Interviewer: The target is an ArsR/SmtB family transcription factor from an unclassified Campylobacter, possibly just one domain of it.

Its sequence is: MTELLKRISALNDETRIALTAFLIKNGPLCVCDMCRSFDMSQSRISRHLKILKEANLLKVKRVGTWAYYESNMDEELNKLIQSLDIPTPEFIQEEG

The starting minibinder is: QREEREFERIERARRAFIEVAAESVDELEESGFDDAELLRRLLELLLRLRERFRRAFAKHLEDDDDDDRFDDFFDDAFIEFKAAMRRRRR

The predicted pose of the binder on its target:
């Protein structure tokens, strides 16, 4: 139950579910990629990512000066996240 | 006075969320579902309860920029829900 409540706490938000699903599909990504695609402020995206990282659902990889987030969930949890059918935005790629 | 009555409605909705969520978790735990099915059912239930609370909160607020304020209010309610779950297990 304690581990279940930790997962529920991090995932009981449609935006956080959408972020995890987005990272499963498109990750690893930096905060800017997510801000652009979700059309959300950096502070709001960073708060959600911090909550997900503290629940061990995401991990961070540093590449140069940039921090990239990626899914840290097993296959069973990945399937659960996608089964919830929470809408995710199109990934907006930077050009050039 | 209107502001105080709306604040009281939001607080009532917050307490109702906490109570219903805690009772629902207890009932689902007794169902015998495995952990994956339990997580799925709890998330679906709690997301519906979160949306109900959001609607009550939105009647208090008049623009779309209030998502951050709602997130703060809900996170506090969810912390209290978790505390209620610990108390109910004692």
């Amino acid at each position: 139950m304690t581990e279940l409540l930790k997962r529920i706490s991090a995932l009981n938000d449609e935006t956080r579910i959408a972020l995890t699903a987005f990272l499963i599909k498109n990750g690893p990504l930096c905060v800017c990629d997510m801000c652009r695609s979700f059309d959300m402020s950096q502070s709001r995206i960073s708060r959600h990512l911090k909550i997900l990282k503290e629940a061990n659902l995401l991990k961070v990889k540093r590449v140069g000066t940039w921090a990239y987030y990626e899914s840290n969930m097993d296959e069973e949890l990945n399937k659960l996240i996608q089964s919830l059918d929470i809408p995710t935005p199109e990934f907006i790629q930077e050009e050039g | 006075q209107r502001e105080e009555r709306e604040f009281e409605r939001i607080e009532r909705a917050r307490r109702a969320f906490i109570e219903v969520a805690a009772e629902s978790v207890d009932e689902l735990e007794e169902s015998g579902f495995d952990d994956a099915e339990l997580l799925r059912r709890l998330l679906e239930l709690l997301l519906r309860l979160r949306e109900r609370f959001r609607r009550a909160f939105a009647k208090h607020l008049e623009d779309d920029d209030d998502d951050d304020r709602f997130d703060d209010f809900f996170d506090d309610a969810f912390i209290e829900f978790k505390a209620a779950m610990r108390r109910r297990r004692r």

Where do they meet?

Designer: Mainly the binder's second and third helices cover a site running from the target's hydrophobic Leu4, Ile8 and Leu80, past Asn12 and Asp13, to the basic Arg44 and Arg47. All structures and effects on binding here are computed, so they are plausible guesses rather than measurements.

Interviewer: The first trial puts tyrosine in place of binder Phe17, which has no steady contact, and glutamate in place of Asp68, which forms a salt bridge with target Arg44. Does that affect binding?

Designer: It seems to: predicted binding improves, and both enter the working design. Tyr17 hydrogen-bonds to target Asn12, while binder Leu47 loses its backbone bond there. Glu68 only grazes target Ser43 and Arg44. The added hydroxyl may explain the gain, but neither change is tested alone.

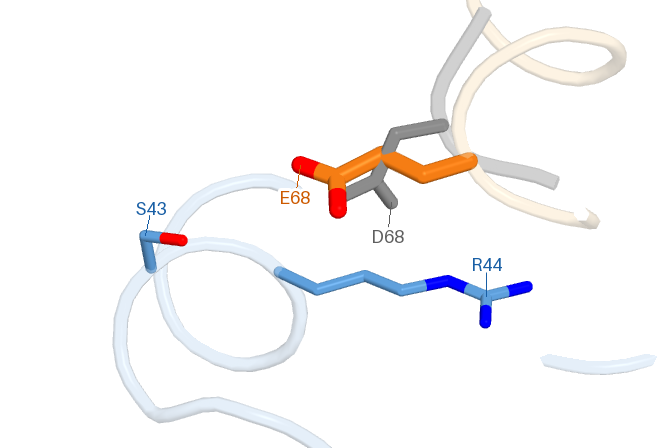
Glutamate in place of Asp68 near target Ser43 and Arg44, with the old side chain gray, the new one orange and target residues blue. Each close-up shows one of several predicted models, with close polar atoms joined by dashes; only those that persist from model to model count as bonds in the text.

Interviewer: Next come threonine in place of Ala36, tryptophan in place of Arg40, isoleucine in place of Leu47 and histidine in place of Phe78. Ala36 skims target Glu76 and Leu80, and Arg40 rests on that leucine. Leu47 meets target Asn12, Asp13 and Ile17, and Phe78 covers target Ile8, Ser9 and Asn12. Is this likely to hurt?

Designer: Yes, it likely hurts badly, and the set is dropped. No reliable bound arrangement emerges, and the blame can't be assigned to any one change.

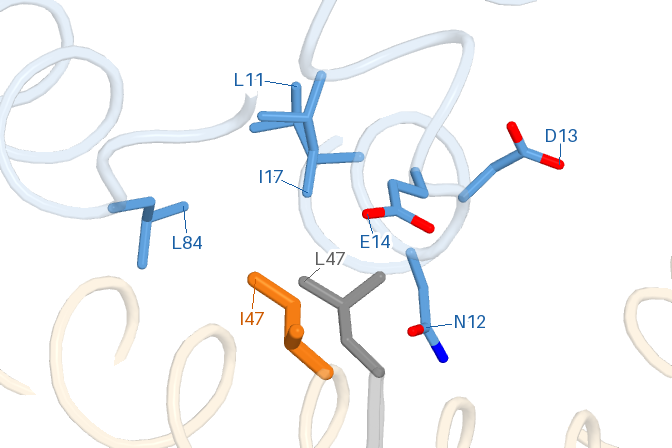
Isoleucine in place of Leu47, near target Asn12, Asp13 and Ile17.

Interviewer: Is the interaction reinforced by just asparagine in place of Arg40, which lies against target Leu80?

Designer: No, it is likely undermined, and the binder's placement becomes uncertain. Arginine's long carbon stem may give the leucine a surface that short, polar asparagine can't.

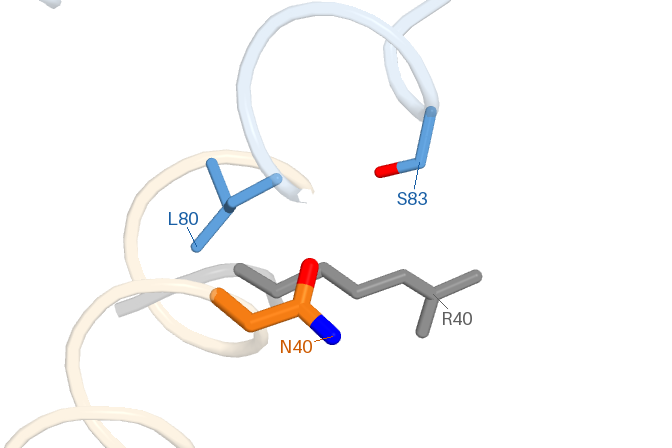
Asparagine in place of Arg40, near target Leu80 and Ser83.

Interviewer: Binder Leu46 only brushes target Ile8 and Asn12. Is glycine in its place a help, a hindrance or neither?

Designer: A predicted hindrance, with no dependable docking. Glycine removes hydrophobic bulk and loosens helices, so the leucine may be supporting the binder's own shape.

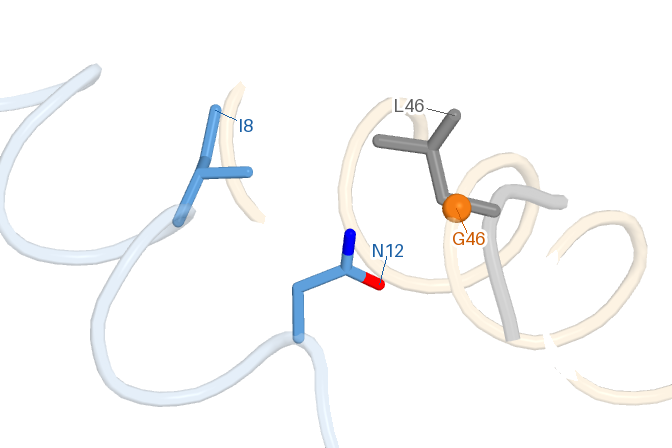
Glycine in place of Leu46, near target Ile8 and Asn12.

Interviewer: Binder Arg50 hydrogen-bonds to the target's Asn12 backbone and pairs with its Asp13, though close to its positive Arg16. Does histidine in place of Arg50 matter?

Designer: It seems to: modelled binding weakens sharply, and the complex is poorly defined. Histidine is shorter and mostly neutral, so it probably can't keep the salt bridge. Arg50 stays.

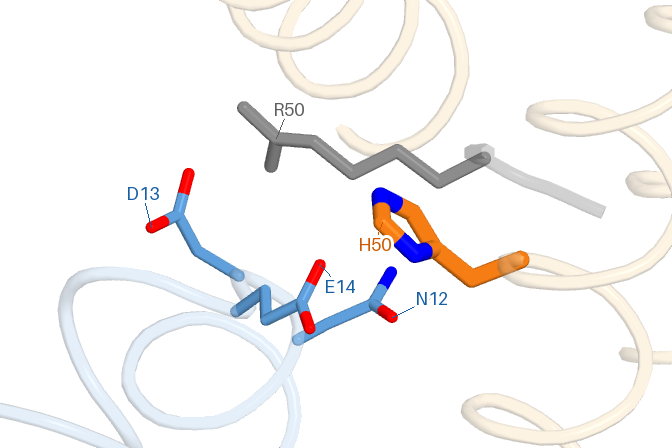
Histidine in place of Arg50, near target Asn12, Asp13 and Glu14.

Interviewer: Would it hurt to have tyrosine in place of Phe78, the ring against target Ile8, Ser9 and Asn12?

Designer: Yes, it likely hurts, leaving no trustworthy fit. The extra hydroxyl may crowd this spot or be buried without a partner.

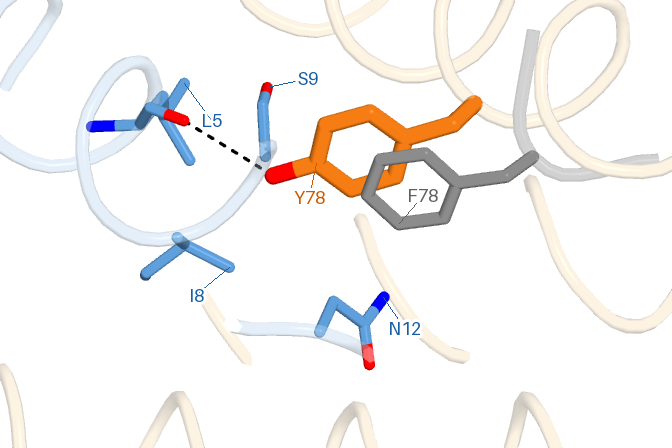
Tyrosine in place of Phe78, near target Leu5, Ile8, Ser9 and Asn12.

Interviewer: Against that same patch, does leucine in place of Phe78 reinforce the interaction?

Designer: Yes, it likely does, and Leu78 is kept. It retains only the contact with target Ser9, but binder Val25 reaches target Met1, binder Asp67 meets target Arg44, and binder Leu46 gains a backbone hydrogen bond to target Asn12. A smaller hydrophobic side chain may let the helices settle better.

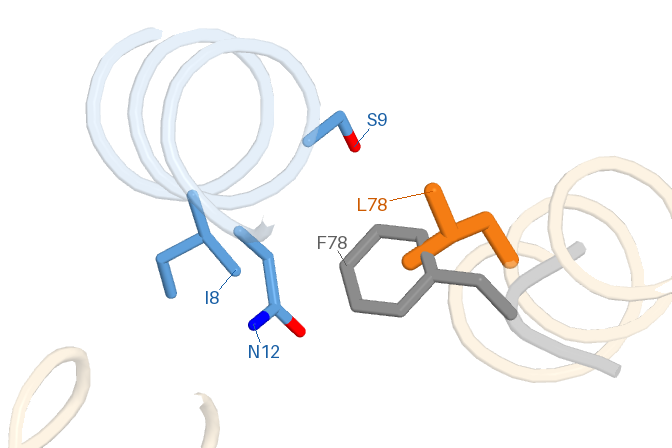
Leucine in place of Phe78, near target Ile8, Ser9 and Asn12.

Interviewer: What is your verdict on arginine in place of Asp72, which makes a salt bridge with target Arg47?

Designer: A help, by prediction, so it joins the working design. Arg72 lies against target Arg47 despite their like charges. Binder Asp75 gains a salt bridge to target Arg16, while binder Asp71 loses a backbone bond to target Arg47 and binder Val25 leaves target Met1. The packing and new bridge may outweigh those costs.

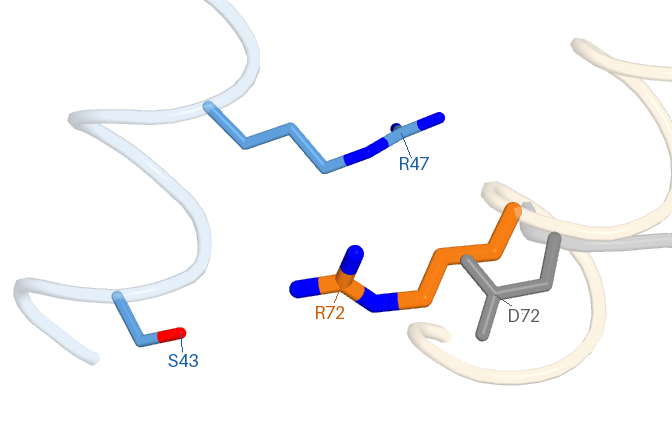
Arginine in place of Asp72, near target Ser43 and Arg47.

Interviewer: Tell me whether binding responds to lysine in place of Leu46, which now has that backbone bond to target Asn12.

Designer: It seems to: expected binding drops steeply, with no clear placement. Lysine could make the same backbone bond, so, as with glycine, lost hydrophobic support is a likelier cause.

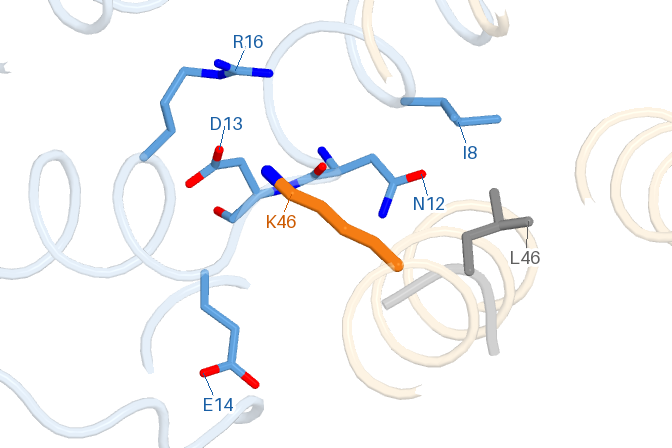
Lysine in place of Leu46, overlaid on the earlier design's pose near target Ile8, Asn12, Asp13 and Arg16.

Interviewer: Binder Glu68 now hydrogen-bonds to target Ser43. Is tyrosine in its place likely to do harm?

Designer: Yes, likely a great deal, so Glu68 remains. The tyrosine leans on target Arg44 and binder Arg50 adds contact with target Asn12, but the bond to serine is gone. An acid probably suits this basic neighborhood better than a bulky ring.

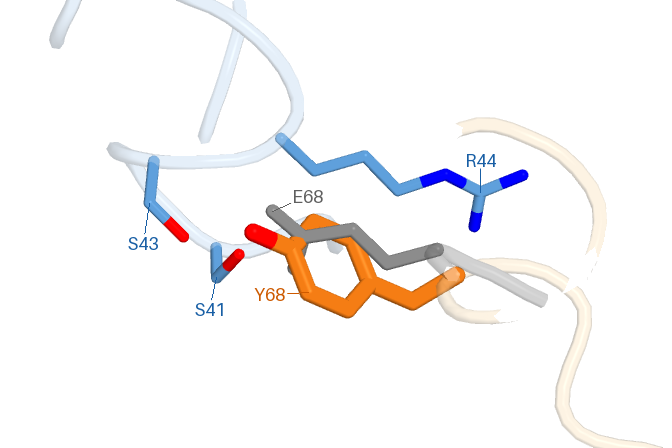
Tyrosine in place of Glu68, near target Ser41, Ser43 and Arg44.

Interviewer: Binder Asp71 pairs with target Arg44 but sits near the target's negative Asp13. Does glutamate in place of Asp71 strengthen the interaction?

Designer: Yes, it is likely strengthened, and the change carries forward. Glu71 is still near the target's Asp13, but bridges its Arg44 and Arg47, hydrogen-bonds to its Thr15 and His48, and rests on that histidine. One more carbon apparently supplies the reach. Meanwhile, the backbone bond to target Asn12 shifts from binder Leu46 to Leu47, and binder Glu68 loses its bond to target Ser43.

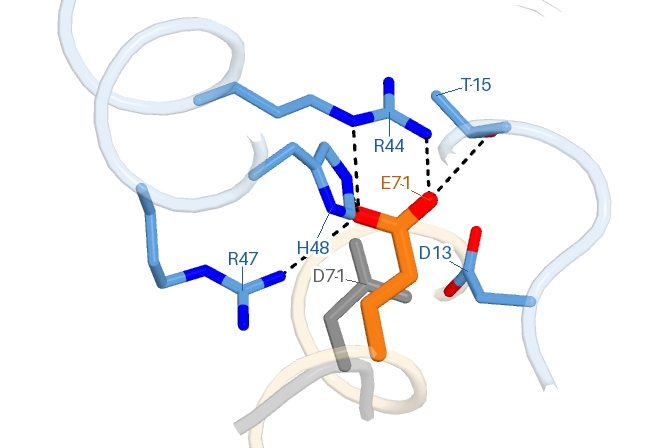
Glutamate in place of Asp71, near target Asp13, Thr15, Arg44, Arg47 and His48.

Interviewer: How do you judge asparagine in place of Arg50, which still holds target Asn12 and Asp13?

Designer: A severe hindrance in the prediction, with no convincing complex. Like histidine, asparagine lacks arginine's length and charge, which suggests this position needs one or both.

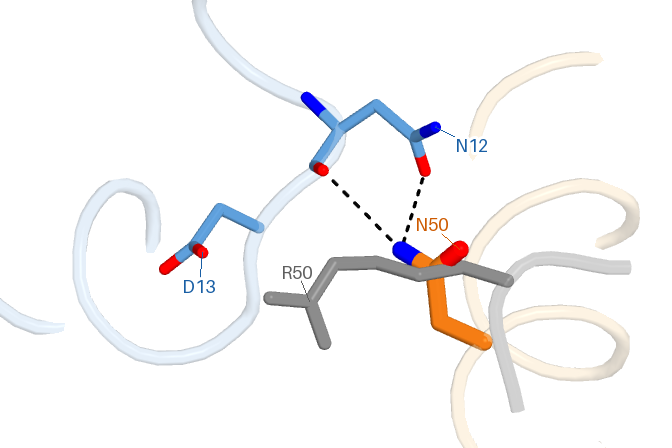
Asparagine in place of Arg50, near target Asn12 and Asp13.

Interviewer: Does lysine in place of Arg86, which has no lasting target contact, alter binding?

Designer: It doesn't appear to in the prediction. Lysine keeps the charge and makes no stable contact either, which probably explains it. The working design retains Arg86.

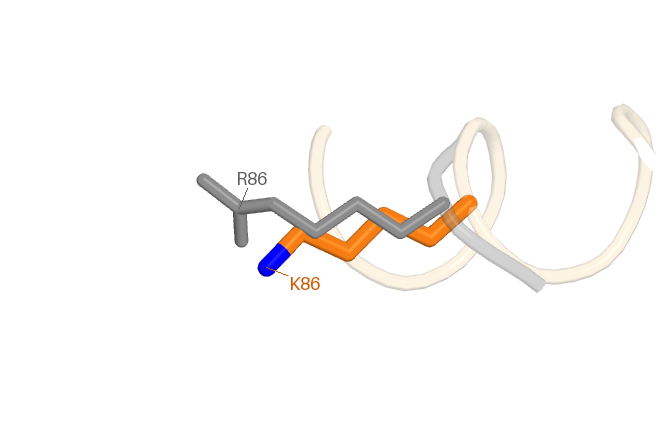
Lysine in place of Arg86, with no target residue close enough to draw.

Interviewer: Binder Asp75 bridges target Arg16 and Arg47, close to target Asp13. Would glutamine in its place hurt?

Designer: Yes, it likely hurts greatly, and the binder can't be placed with confidence. Losing the charge presumably costs more in salt bridges than it saves in repulsion.

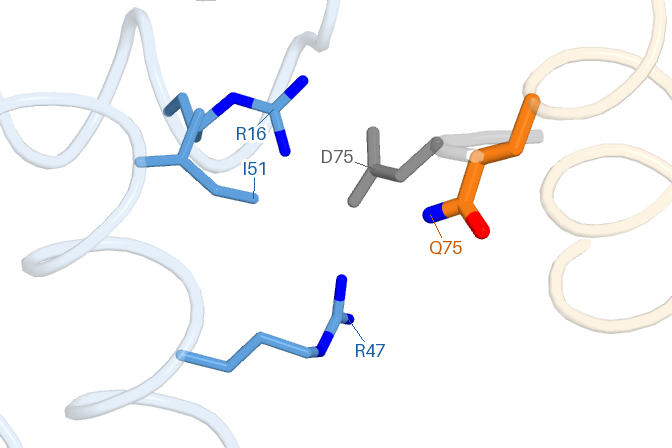
Glutamine in place of Asp75, near target Arg16, Arg47 and Ile51.

Interviewer: Now take arginine in place of Glu29, isoleucine in place of Ala36, histidine in place of Glu44 and isoleucine in place of Arg72. On the target, the old residues respectively touch Met1 and Leu4, meet Glu76, graze Leu84 and lie against Arg47. Is the interaction reinforced?

Designer: Yes, likely reinforced, and all are kept. Ile36 spans target Glu76, Leu77 and Leu80, His44 sits on target Leu84, and Ile72 contacts target Arg47 without charge repulsion. Arg29 hardly reaches target Leu4, binder Leu43 and Leu46 ease off target Ile8, and binder Leu47 loses its backbone bond. Broader packing and less repulsion could explain the gain, but no single change can be credited.

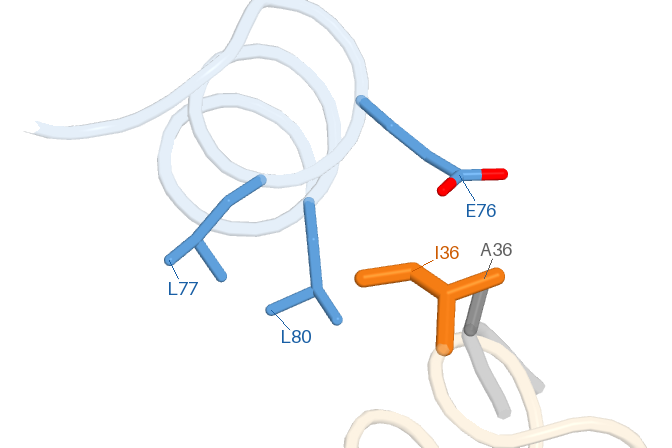
Isoleucine in place of Ala36, near target Glu76, Leu77 and Leu80.

Interviewer: Consider lysine in place of Arg40, isoleucine in place of Leu46, asparagine in place of Phe74 and tyrosine in place of Leu78. On the target, the old residues respectively contact Leu80, brush Ile8 and Asn12, cover Asn12 and touch Ser9. Help, hindrance or neither?

Designer: A large predicted hindrance, with no reliable arrangement, so none is kept. Tyr78 is unfavorable alone in an earlier trial and may contribute, but so may the others.

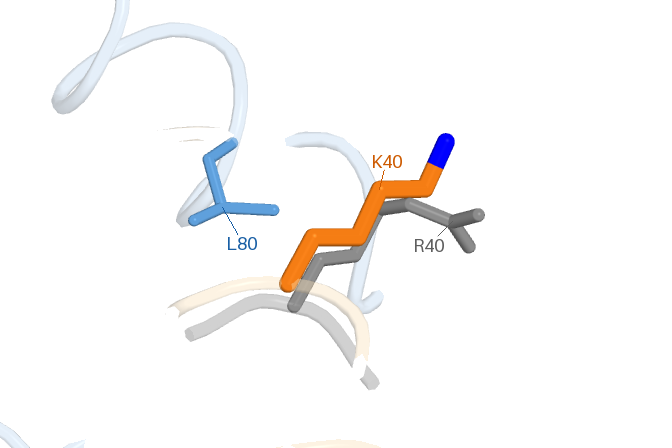
Lysine in place of Arg40, near target Leu80.

Interviewer: Which design comes out best overall?

Designer: The one carrying Tyr17, Arg29, Ile36, His44, Glu68, Glu71, Ile72 and Leu78. It is predicted to bind far better than the start, with a confidently modelled interface.

Its sequence is: QREEREFERIERARRAYIEVAAESVDELRESGFDDIELLRRLLHLLLRLRERFRRAFAKHLEDDDDDERFEIFFDDALIEFKAAMRRRRR

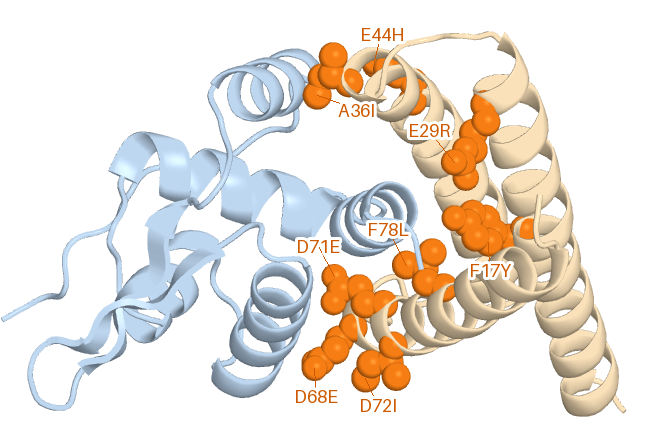
The whole final complex, with the target pale blue, the binder pale orange and side chains that differ from the start as orange spheres.

Interviewer: So what does this target want from a binder?

Designer: At the center, the predictions favor binder Arg50 against target Asn12 and Asp13, with binder Tyr17, Leu47 and Phe74 around that asparagine. They favor acids facing target Arg16, Arg44 and Arg47: binder Asp75, Glu68 and the long-reaching Glu71. Binder position 72 seems better used for packing than for another acid.

Along the target's hydrophobic stretch, the favored design uses Ile36, Leu38, Leu39, Leu42, Leu43 and the long Arg40, with leucine also preferred at binder positions 46 and 78. The predictions argue against shortening the binder's Arg40 or Arg50, neutralizing its Asp75, putting glycine or lysine at 46, and placing tyrosine at 68 or 78.